# Nanobody variants against a Sphingomonas HPt domain

A histidine stands out on the helical surface studied here, in an HPt domain-containing protein from Sphingomonas. Such domains use a conserved histidine to relay phosphoryl groups during signalling.

Target sequence: MAEFEARMAVLRERFAVRARGDAGLVEAHARNGDRSALRDLCHALAGTAGMFGFSALGDAAGAVEDAVDEGVAEVQLQHLVTQLLAEVQRLPQGR

Starting nanobody: EVQLVESGGGVVQPGGSLRLSCAASGSNLSVVGAAWYRQAPGKQRELVALIAGYDLKDSADSVKGRFTISRVNAKDTVYLQMNSLRPEDTALYYCYMHIRRRSTSTDYWGQGTLVTVSS

Backbone model:
């Protein structure tokens, strides 16, 4: 059990680093109106964040993914993207 | 309702190979990540291999180099390729999936497929 928990902790940290690196891509896709790319990135974020227990991040990413799928207005989409970016900034930095 | 369908278990000689499959059934689902666990008699269930998004993979030291987890995104199917099997790999192997459906996500477990490695 200790070995398993240590392995999950390493993967969780690797995810946090990669997700922080993706913040610029989230912003760029939103700014460029590339909703397909934004959706795909948020799909990966939502699922993987939830798997590692980052539920707030997962929920925020899922909300963006759902908003793209539902075709919501740009103002609402930008609001959800802003919330997602805030959650990415709250990720631990390797502690 | 989501169900995991496991297959590929059986009896094999030491040094042999098996491929386990686990497929998620249902509509409007997204398999986010998956893993194979195993439990031998009298032992705790242990993680064998895990695959998730962001190209995150890991496996137990005891199976590294011999077992490979993989997935085919279009089929919602996860595989465990088991090579160079040893008697200590004998166990009930469980598929686990983390599946996202609309606004929720939930963990699902298979019933297990038995792998027996003996001469």
């Amino acid at each position: 059990m200790a070995e398993f928990e240590a392995r999950m902790a390493v993967l969780r940290e690797r995810f946090a680093v990669r997700a922080r690196g993706d913040a610029g891509l989230v912003e760029a896709h939103a700014r460029n109106g590339d909703r397909s790319a934004l959706r795909d990135l948020c799909h990966a974020l939502a699922g993987t964040a939830g798997m590692f227990g980052f539920s707030a991040l997962g929920d925020a990413a899922g909300a963006v993914e759902d908003a793209v799928d539902e075709g919501v207005a740009e103002v609402q989409l930008q609001h959800l993207v802003t919330q997602l970016l805030a959650e990415v900034q709250r990720l631990p930095q390797g502690r | 309702e989501v169900q995991l369908v496991e297959s590929g278990g059986g009896v094999v000689q030491p040094g042999g190979s098996l491929r386990l499959s686990c497929a998620a059934s249902g509509s409007n689902l997204s398999v986010v990540g998956a893993a194979w666990y195993r439990q031998a008699p009298g032992k705790q269930r242990e993680l064998v291999a895990l695959i998730a998004g962001y190209d995150l993979k890991d496996s137990a030291d005891s199976v590294k180099g011999r077992f490979t987890i993989s997935r085919v995104n279009a089929k919602d199917t996860v595989y465990l390729q088991m090579n160079s099997l040893r008697p200590e790999d004998t166990a009930l192997y469980y598929c686990y999936m983390h599946i996202r459906r609309r606004s929720t996500s939930t963990d699902y477990w298979g019933q297990g497929t038995l792998v027996t490695v003996s001469s």

Residues were numbered sequentially along each chain, without an antibody numbering scheme. All structures were computed, and the binding outcomes were estimated from them rather than measured.

Initially, the binder's CDR2 loop lay across the target's Leu11, Phe15 and Met51, while CDR1 and CDR3 reached the region around the target's His43. Each step altered the best design so far, was compared with it, and was kept only if it improved on it.

## Serine 59 to tryptophan

With serine 59 changed to tryptophan, predicted binding dropped. In CDR2, Ser59 had hydrogen-bonded through its backbone to the target's Arg7. The variant could not be placed reliably, perhaps because the bulky ring disturbed that backbone.

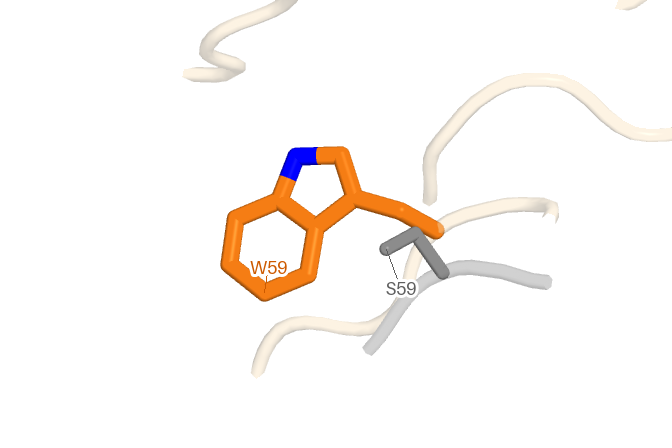
Serine 59 to tryptophan, with no target residue near enough to draw; close-ups show old side chains in gray, new ones in orange and target residues in blue. Dashes in these pictures mark polar contacts in a single prediction; the text follows the consensus of the predictions, so the two can differ.

## Valine 32 to leucine and histidine 98 to lysine

The form with valine 32 to leucine and histidine 98 to lysine gripped the target about as tightly in the model. Leu32 in CDR1 added the target's Ala46 to its Gly47 contact, and Lys98 in CDR3 added the target's Gly50 to its Met51 contact. Wider contact brought no evident advantage.

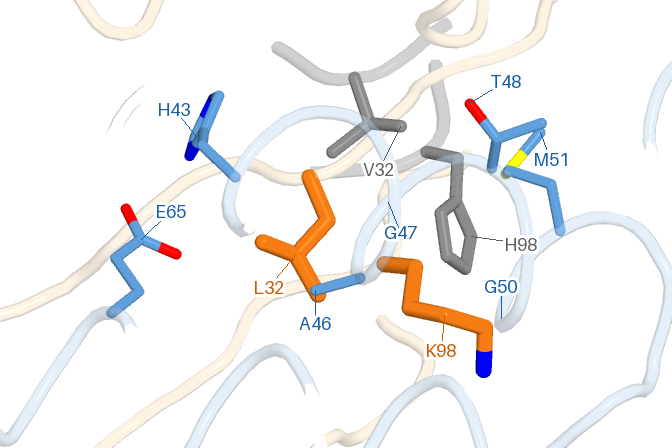
Valine 32 to leucine and histidine 98 to lysine, near the target's Ala46, Gly47, Gly50 and Met51.

## Aspartate 58 to glutamate

Changing aspartate 58 to glutamate left predicted affinity essentially unchanged. The longer CDR2 side chain kept its negative charge, its salt bridge to the target's Arg7 and its packing against Arg7 and Leu11.

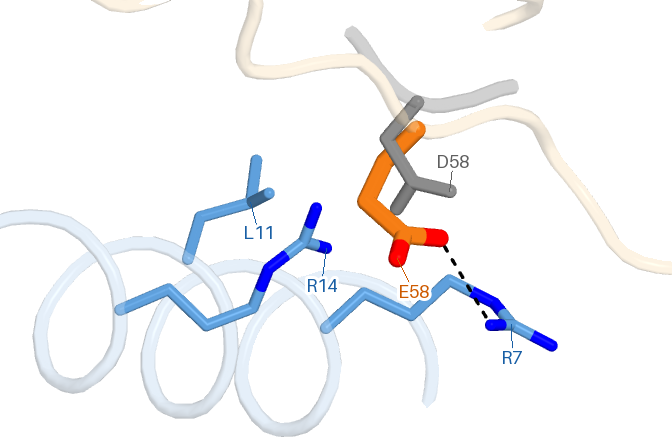
Aspartate 58 to glutamate, with the target's Arg7, Leu11 and Arg14.

## Serine 30 to leucine

After serine 30 became leucine, the complex was expected to form about as readily. This CDR1 residue traded a hydrogen bond to the target's His43 for packing on Gly47, and the binder's Arg100 lost its salt bridge to the target's Glu65. The new packing may have offset these losses.

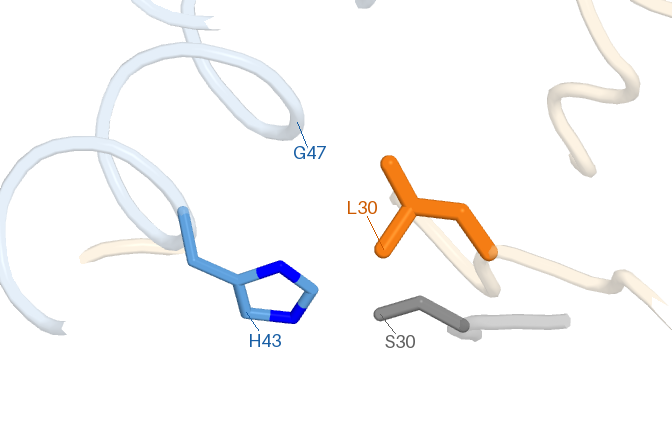
Serine 30 to leucine, with the target's His43 and Gly47.

## Tyrosine 54 to valine and aspartate 58 to serine

The computed effect of tyrosine 54 to valine with aspartate 58 to serine was detrimental. Tyr54 in CDR2 had nestled among the target's Phe15, Arg18, Ala44, Leu45 and Thr48, hydrogen-bonding to Asp22 and, through backbone, to Arg18. Its ring and the charge of Asp58 were removed together, so the uncertain pose that followed could not be blamed on either alone.

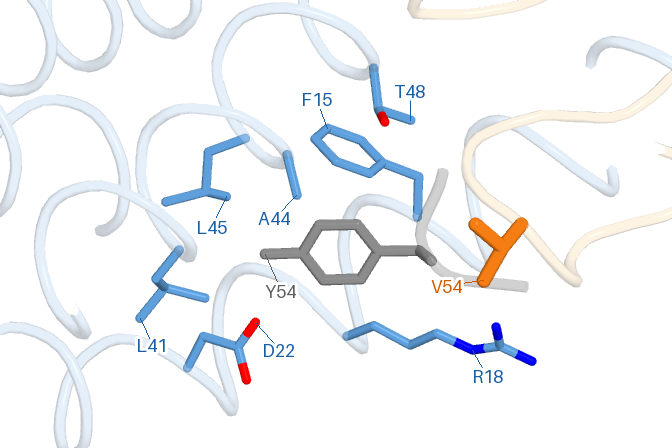
Tyrosine 54 to valine, overlaid on the earlier pose beside the target's Phe15, Arg18, Asp22 and Leu45.

## Alanine 52 to glycine and glycine 53 to glutamine

With alanine 52 changed to glycine and glycine 53 to glutamine, predicted binding fell sharply. Ala52 had rested on the target's Met51, and Gly53 had grazed its Thr48. No dependable pose remained, possibly because CDR2 lost a packing methyl group, became crowded, or both.

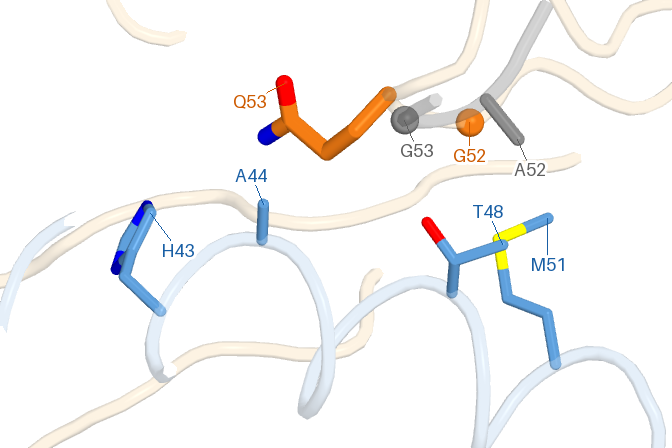
Alanine 52 to glycine and glycine 53 to glutamine, near the target's Ala44, Thr48 and Met51.

## Tyrosine 54 to aspartate and serine 103 to asparagine

The variant combining tyrosine 54 to aspartate with serine 103 to asparagine held the target less tightly in the model, and its placement was uncertain. Ser103 in CDR3 had made no lasting contact. Suspicion therefore fell on Asp54, which would put a negative charge in a largely hydrophobic pocket beside the target's Asp22.

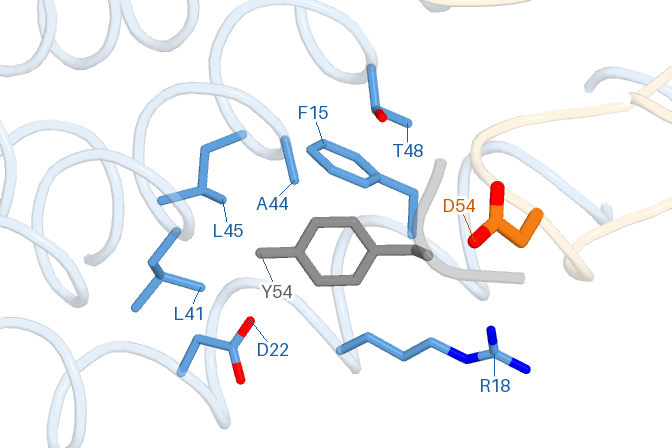
Tyrosine 54 to aspartate, overlaid on the earlier pose beside the target's Phe15, Arg18 and Asp22.

## Tyrosine 54 to valine

On its own, tyrosine 54 to valine lowered predicted affinity and left the pose unresolved. Valine is hydrophobic but short, and has no hydroxyl to offer the target's Asp22. The pocket apparently needed tyrosine's reach, its polar tip, or both.

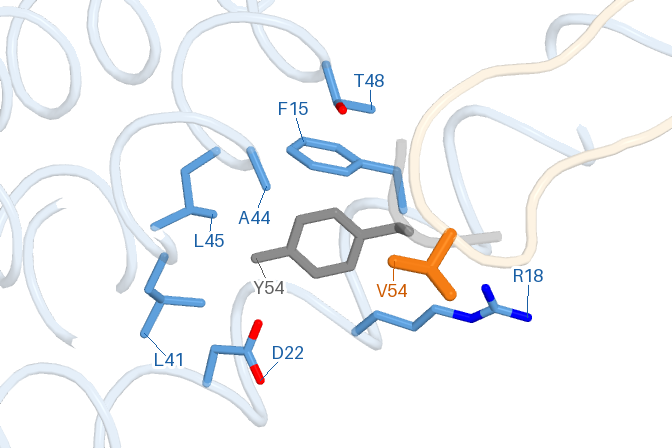
Tyrosine 54 to valine, superimposed on the earlier pose among the target's Phe15, Asp22, Leu45 and Thr48.

## Leucine 50 to glycine and serine 103 to aspartate

With leucine 50 to glycine and serine 103 to aspartate, the complex was expected to form far less readily. The binder's Leu50 had spanned the target's Leu11 and Met51, whereas Ser103 had no stable partner. A hydrophobic cavity plausibly explained the loss of a reliable pose, though neither change was tested alone.

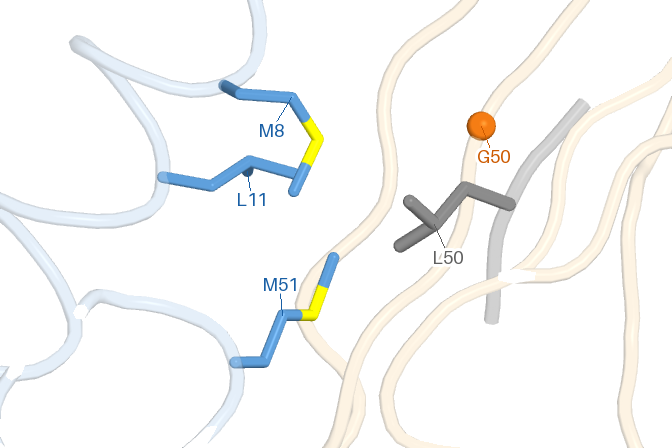
Leucine 50 to glycine, with the target's Met8, Leu11 and Met51.

## Valine 32 to leucine and aspartate 55 to glutamate

The modelled effect of valine 32 to leucine with aspartate 55 to glutamate was unfavorable, and no convincing pose emerged. Val32 had packed on the target's Gly47, while Asp55 in CDR2 had only brushed its Arg18. Leu32 had been tolerated in another pairing, which pointed tentatively to Glu55.

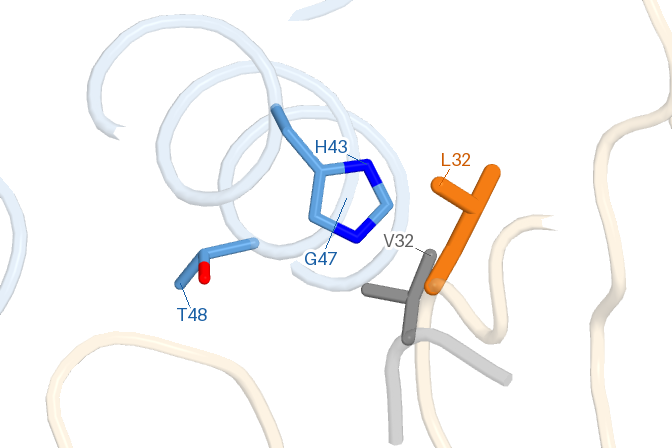
Valine 32 to leucine, with the target's His43, Gly47 and Thr48.

## Valine 32 to isoleucine and histidine 98 to tyrosine

With valine 32 changed to isoleucine and histidine 98 to tyrosine, predicted binding rose. Ile32 stayed on the target's Gly47. Tyr98 kept the contact with the target's Met51, extended over Gly50 and hydrogen-bonded to that glycine's backbone. Glycines leave a helix backbone accessible, which may have suited both larger side chains. The pair was carried forward, with the credit undivided.

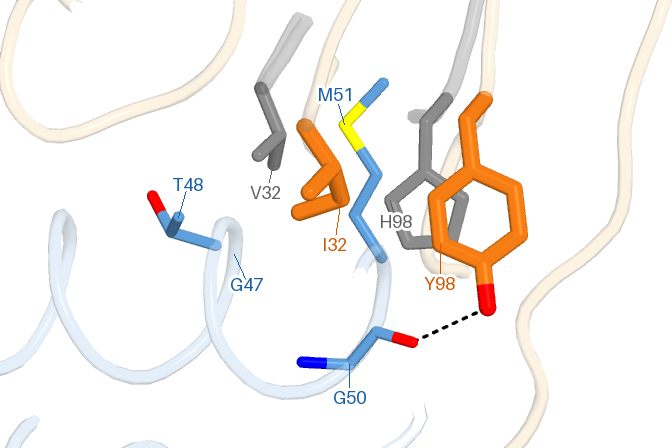
Valine 32 to isoleucine and histidine 98 to tyrosine, with the target's Gly47, Thr48, Gly50 and Met51.

## Aspartate 55 to glycine

The aspartate 55 to glycine form gripped the target less tightly in the model and had no well-defined pose. Asp55 had lacked a persistent target contact in this design, so the contacts did not explain the loss.

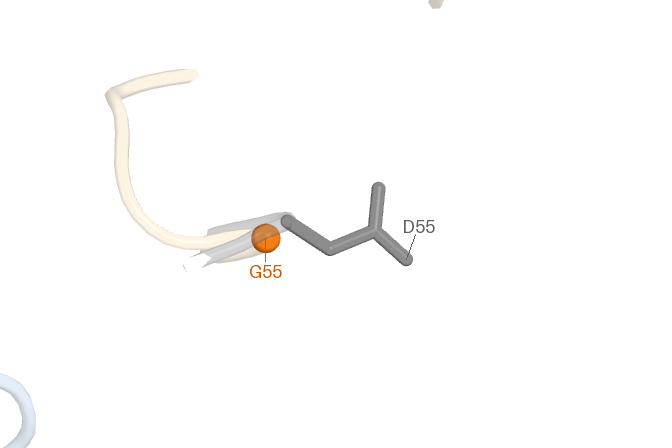
Aspartate 55 to glycine, with no target residue near enough to draw.

## Tyrosine 98 to glutamate

Changing tyrosine 98 to glutamate reduced predicted affinity. Glu98 scarcely reached the target's Gly50 and Met51, and the backbone hydrogen bond disappeared. A carboxylate was probably a poor substitute for a ring on this uncharged patch.

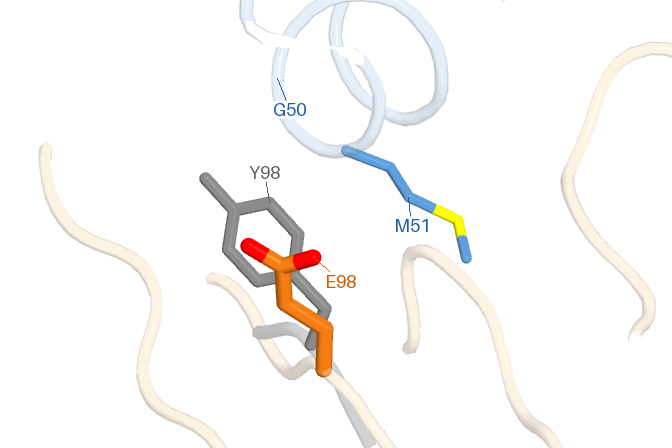
Tyrosine 98 to glutamate, with the target's Gly50 and Met51.

## Glycine 53 to asparagine

Once glycine 53 became asparagine, the complex was expected to form more readily. Asn53 itself only skimmed the target's Ala44 and Thr48. Elsewhere, the binder's Ser30 gained packing on His43, Ile32 reached Thr48 and Asp55 formed a backbone hydrogen bond to Arg18, although Tyr54 left Ala44. The benefit may thus have come from reseating the loops. This change was kept.

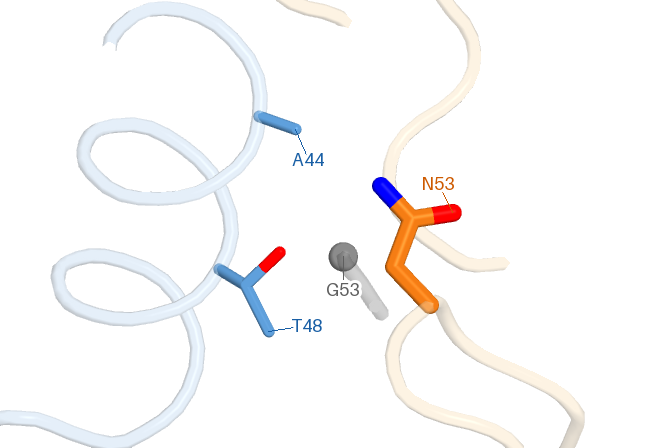
Glycine 53 to asparagine, with the target's Ala44 and Thr48.

## Arginine 100 to histidine

The computed effect of arginine 100 to histidine was strongly detrimental. His100 in CDR3 still touched the target's His43 but lost the salt bridge to Glu65, and the binder's Ser30 parted from His43. Since that bridge had been lost harmlessly in the Leu30 variant, the wider disruption probably mattered too.

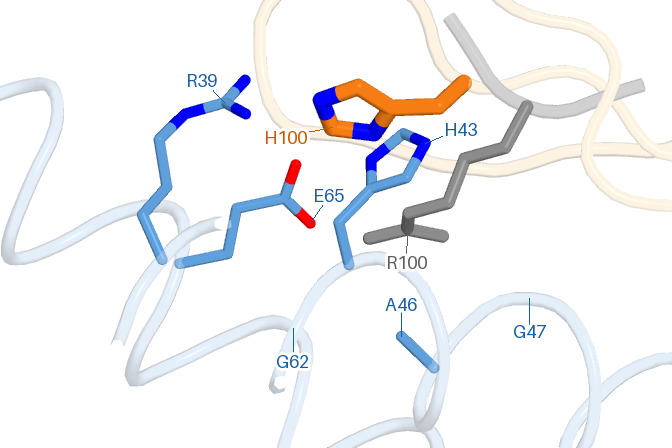
Arginine 100 to histidine, near the target's His43, Ala46 and Glu65.

## Tyrosine 98 to phenylalanine

With tyrosine 98 changed to phenylalanine, predicted binding declined. The ring still covered the target's Gly50 and Met51, and the binder's Arg100 even gained a hydrogen bond to His43. The hydroxyl seemed to matter, but its earlier bond to Gly50 was not seen in the best design so far, leaving the reason uncertain.

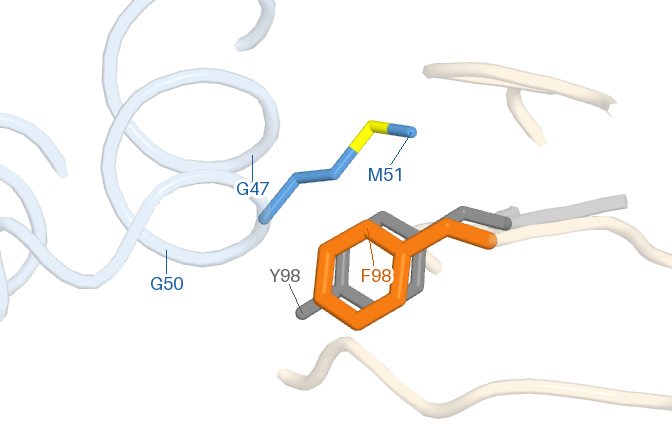
Tyrosine 98 to phenylalanine, with the target's Gly47, Gly50 and Met51.

## Aspartate 58 to serine

The aspartate 58 to serine form held the target more tightly in the model. Ser58 gave up the salt bridge to the target's Arg7 but stayed against Leu11. The binder's Lys64 no longer lay near the like-charged Arg7, and its Asp61 met the target's Glu3. Relief of repulsion may have outweighed the lost bridge, and the change was retained.

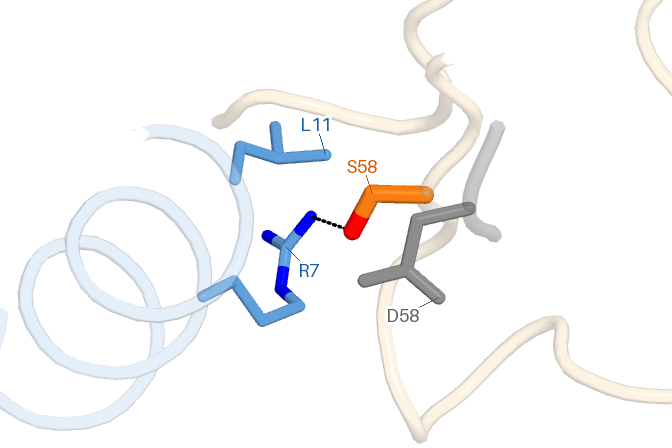
Aspartate 58 to serine, with the target's Arg7 and Leu11.

## Aspartate 55 to isoleucine

Changing aspartate 55 to isoleucine greatly lowered predicted affinity and left no trustworthy pose. Asp55 had hydrogen-bonded through backbone to the target's Arg18. Isoleucine's branching restricts backbone angles and may have distorted this part of the loop.

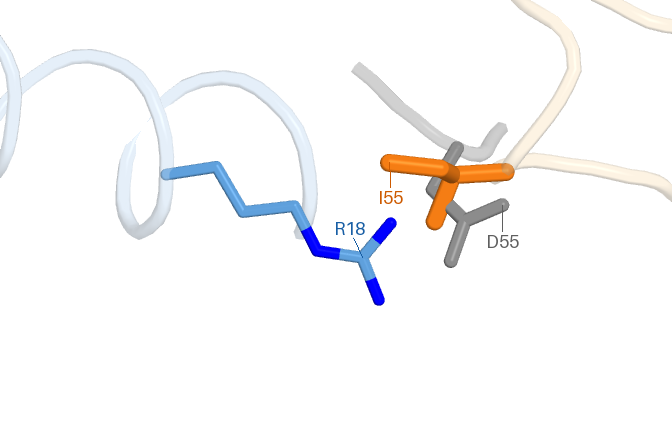
Aspartate 55 to isoleucine, overlaid on the earlier pose beside the target's Arg18.

## Asparagine 28 to glycine and aspartate 55 to glycine

With asparagine 28 to glycine and aspartate 55 to glycine, the complex was expected to form more readily. Position 28 in CDR1 had no regular target contact before or after, and Gly55 preserved the backbone hydrogen bond to the target's Arg18. Gly55 had fared worse earlier, so its value may have depended on Gly28 or on the intervening Asn53 and Ser58. Both changes were kept.

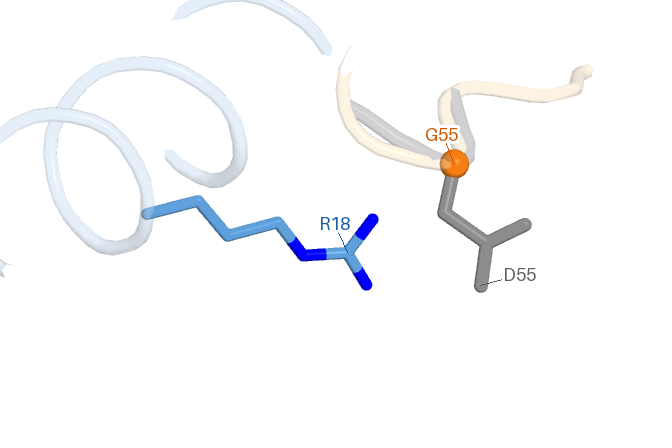
Aspartate 55 to glycine, with the target's Arg18.

## The final design and the target's preferences

The best design overall carried Gly28, Ile32, Asn53, Gly55, Ser58 and Tyr98. It had a confidently modelled interface and was predicted to bind far better than the starting nanobody.

Final sequence: EVQLVESGGGVVQPGGSLRLSCAASGSGLSVIGAAWYRQAPGKQRELVALIANYGLKSSADSVKGRFTISRVNAKDTVYLQMNSLRPEDTALYYCYMYIRRRSTSTDYWGQGTLVTVSS

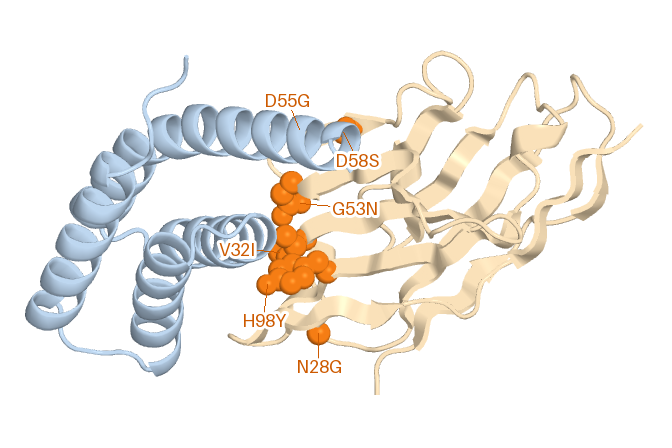
The final complex, with the target in pale blue, the binder in pale orange and side chains differing from the start as orange spheres.

The predictions favored a hydrophobic CDR2 centered on Tyr54, which filled the pocket by the target's Phe15 and hydrogen-bonded to Asp22. Around it, the binder's Leu50, Ala52 and Leu56 covered the target's Leu11, Met51 and Phe52, although these positions were never tested singly. The target's glycine-bearing helix was best matched by isoleucine at binder position 32 and tyrosine, rather than phenylalanine or glutamate, at 98. Arginine was preferred at 100, beside the target's His43 and Glu65, as were asparagine at 53 and a small, neutral serine at 58.

The predictions argued against shortening Tyr54 or Arg100, placing tryptophan at 59 or isoleucine at 55, and the variants with glycine at 50 or 52. Glycine at 55 was favored only alongside the other late changes.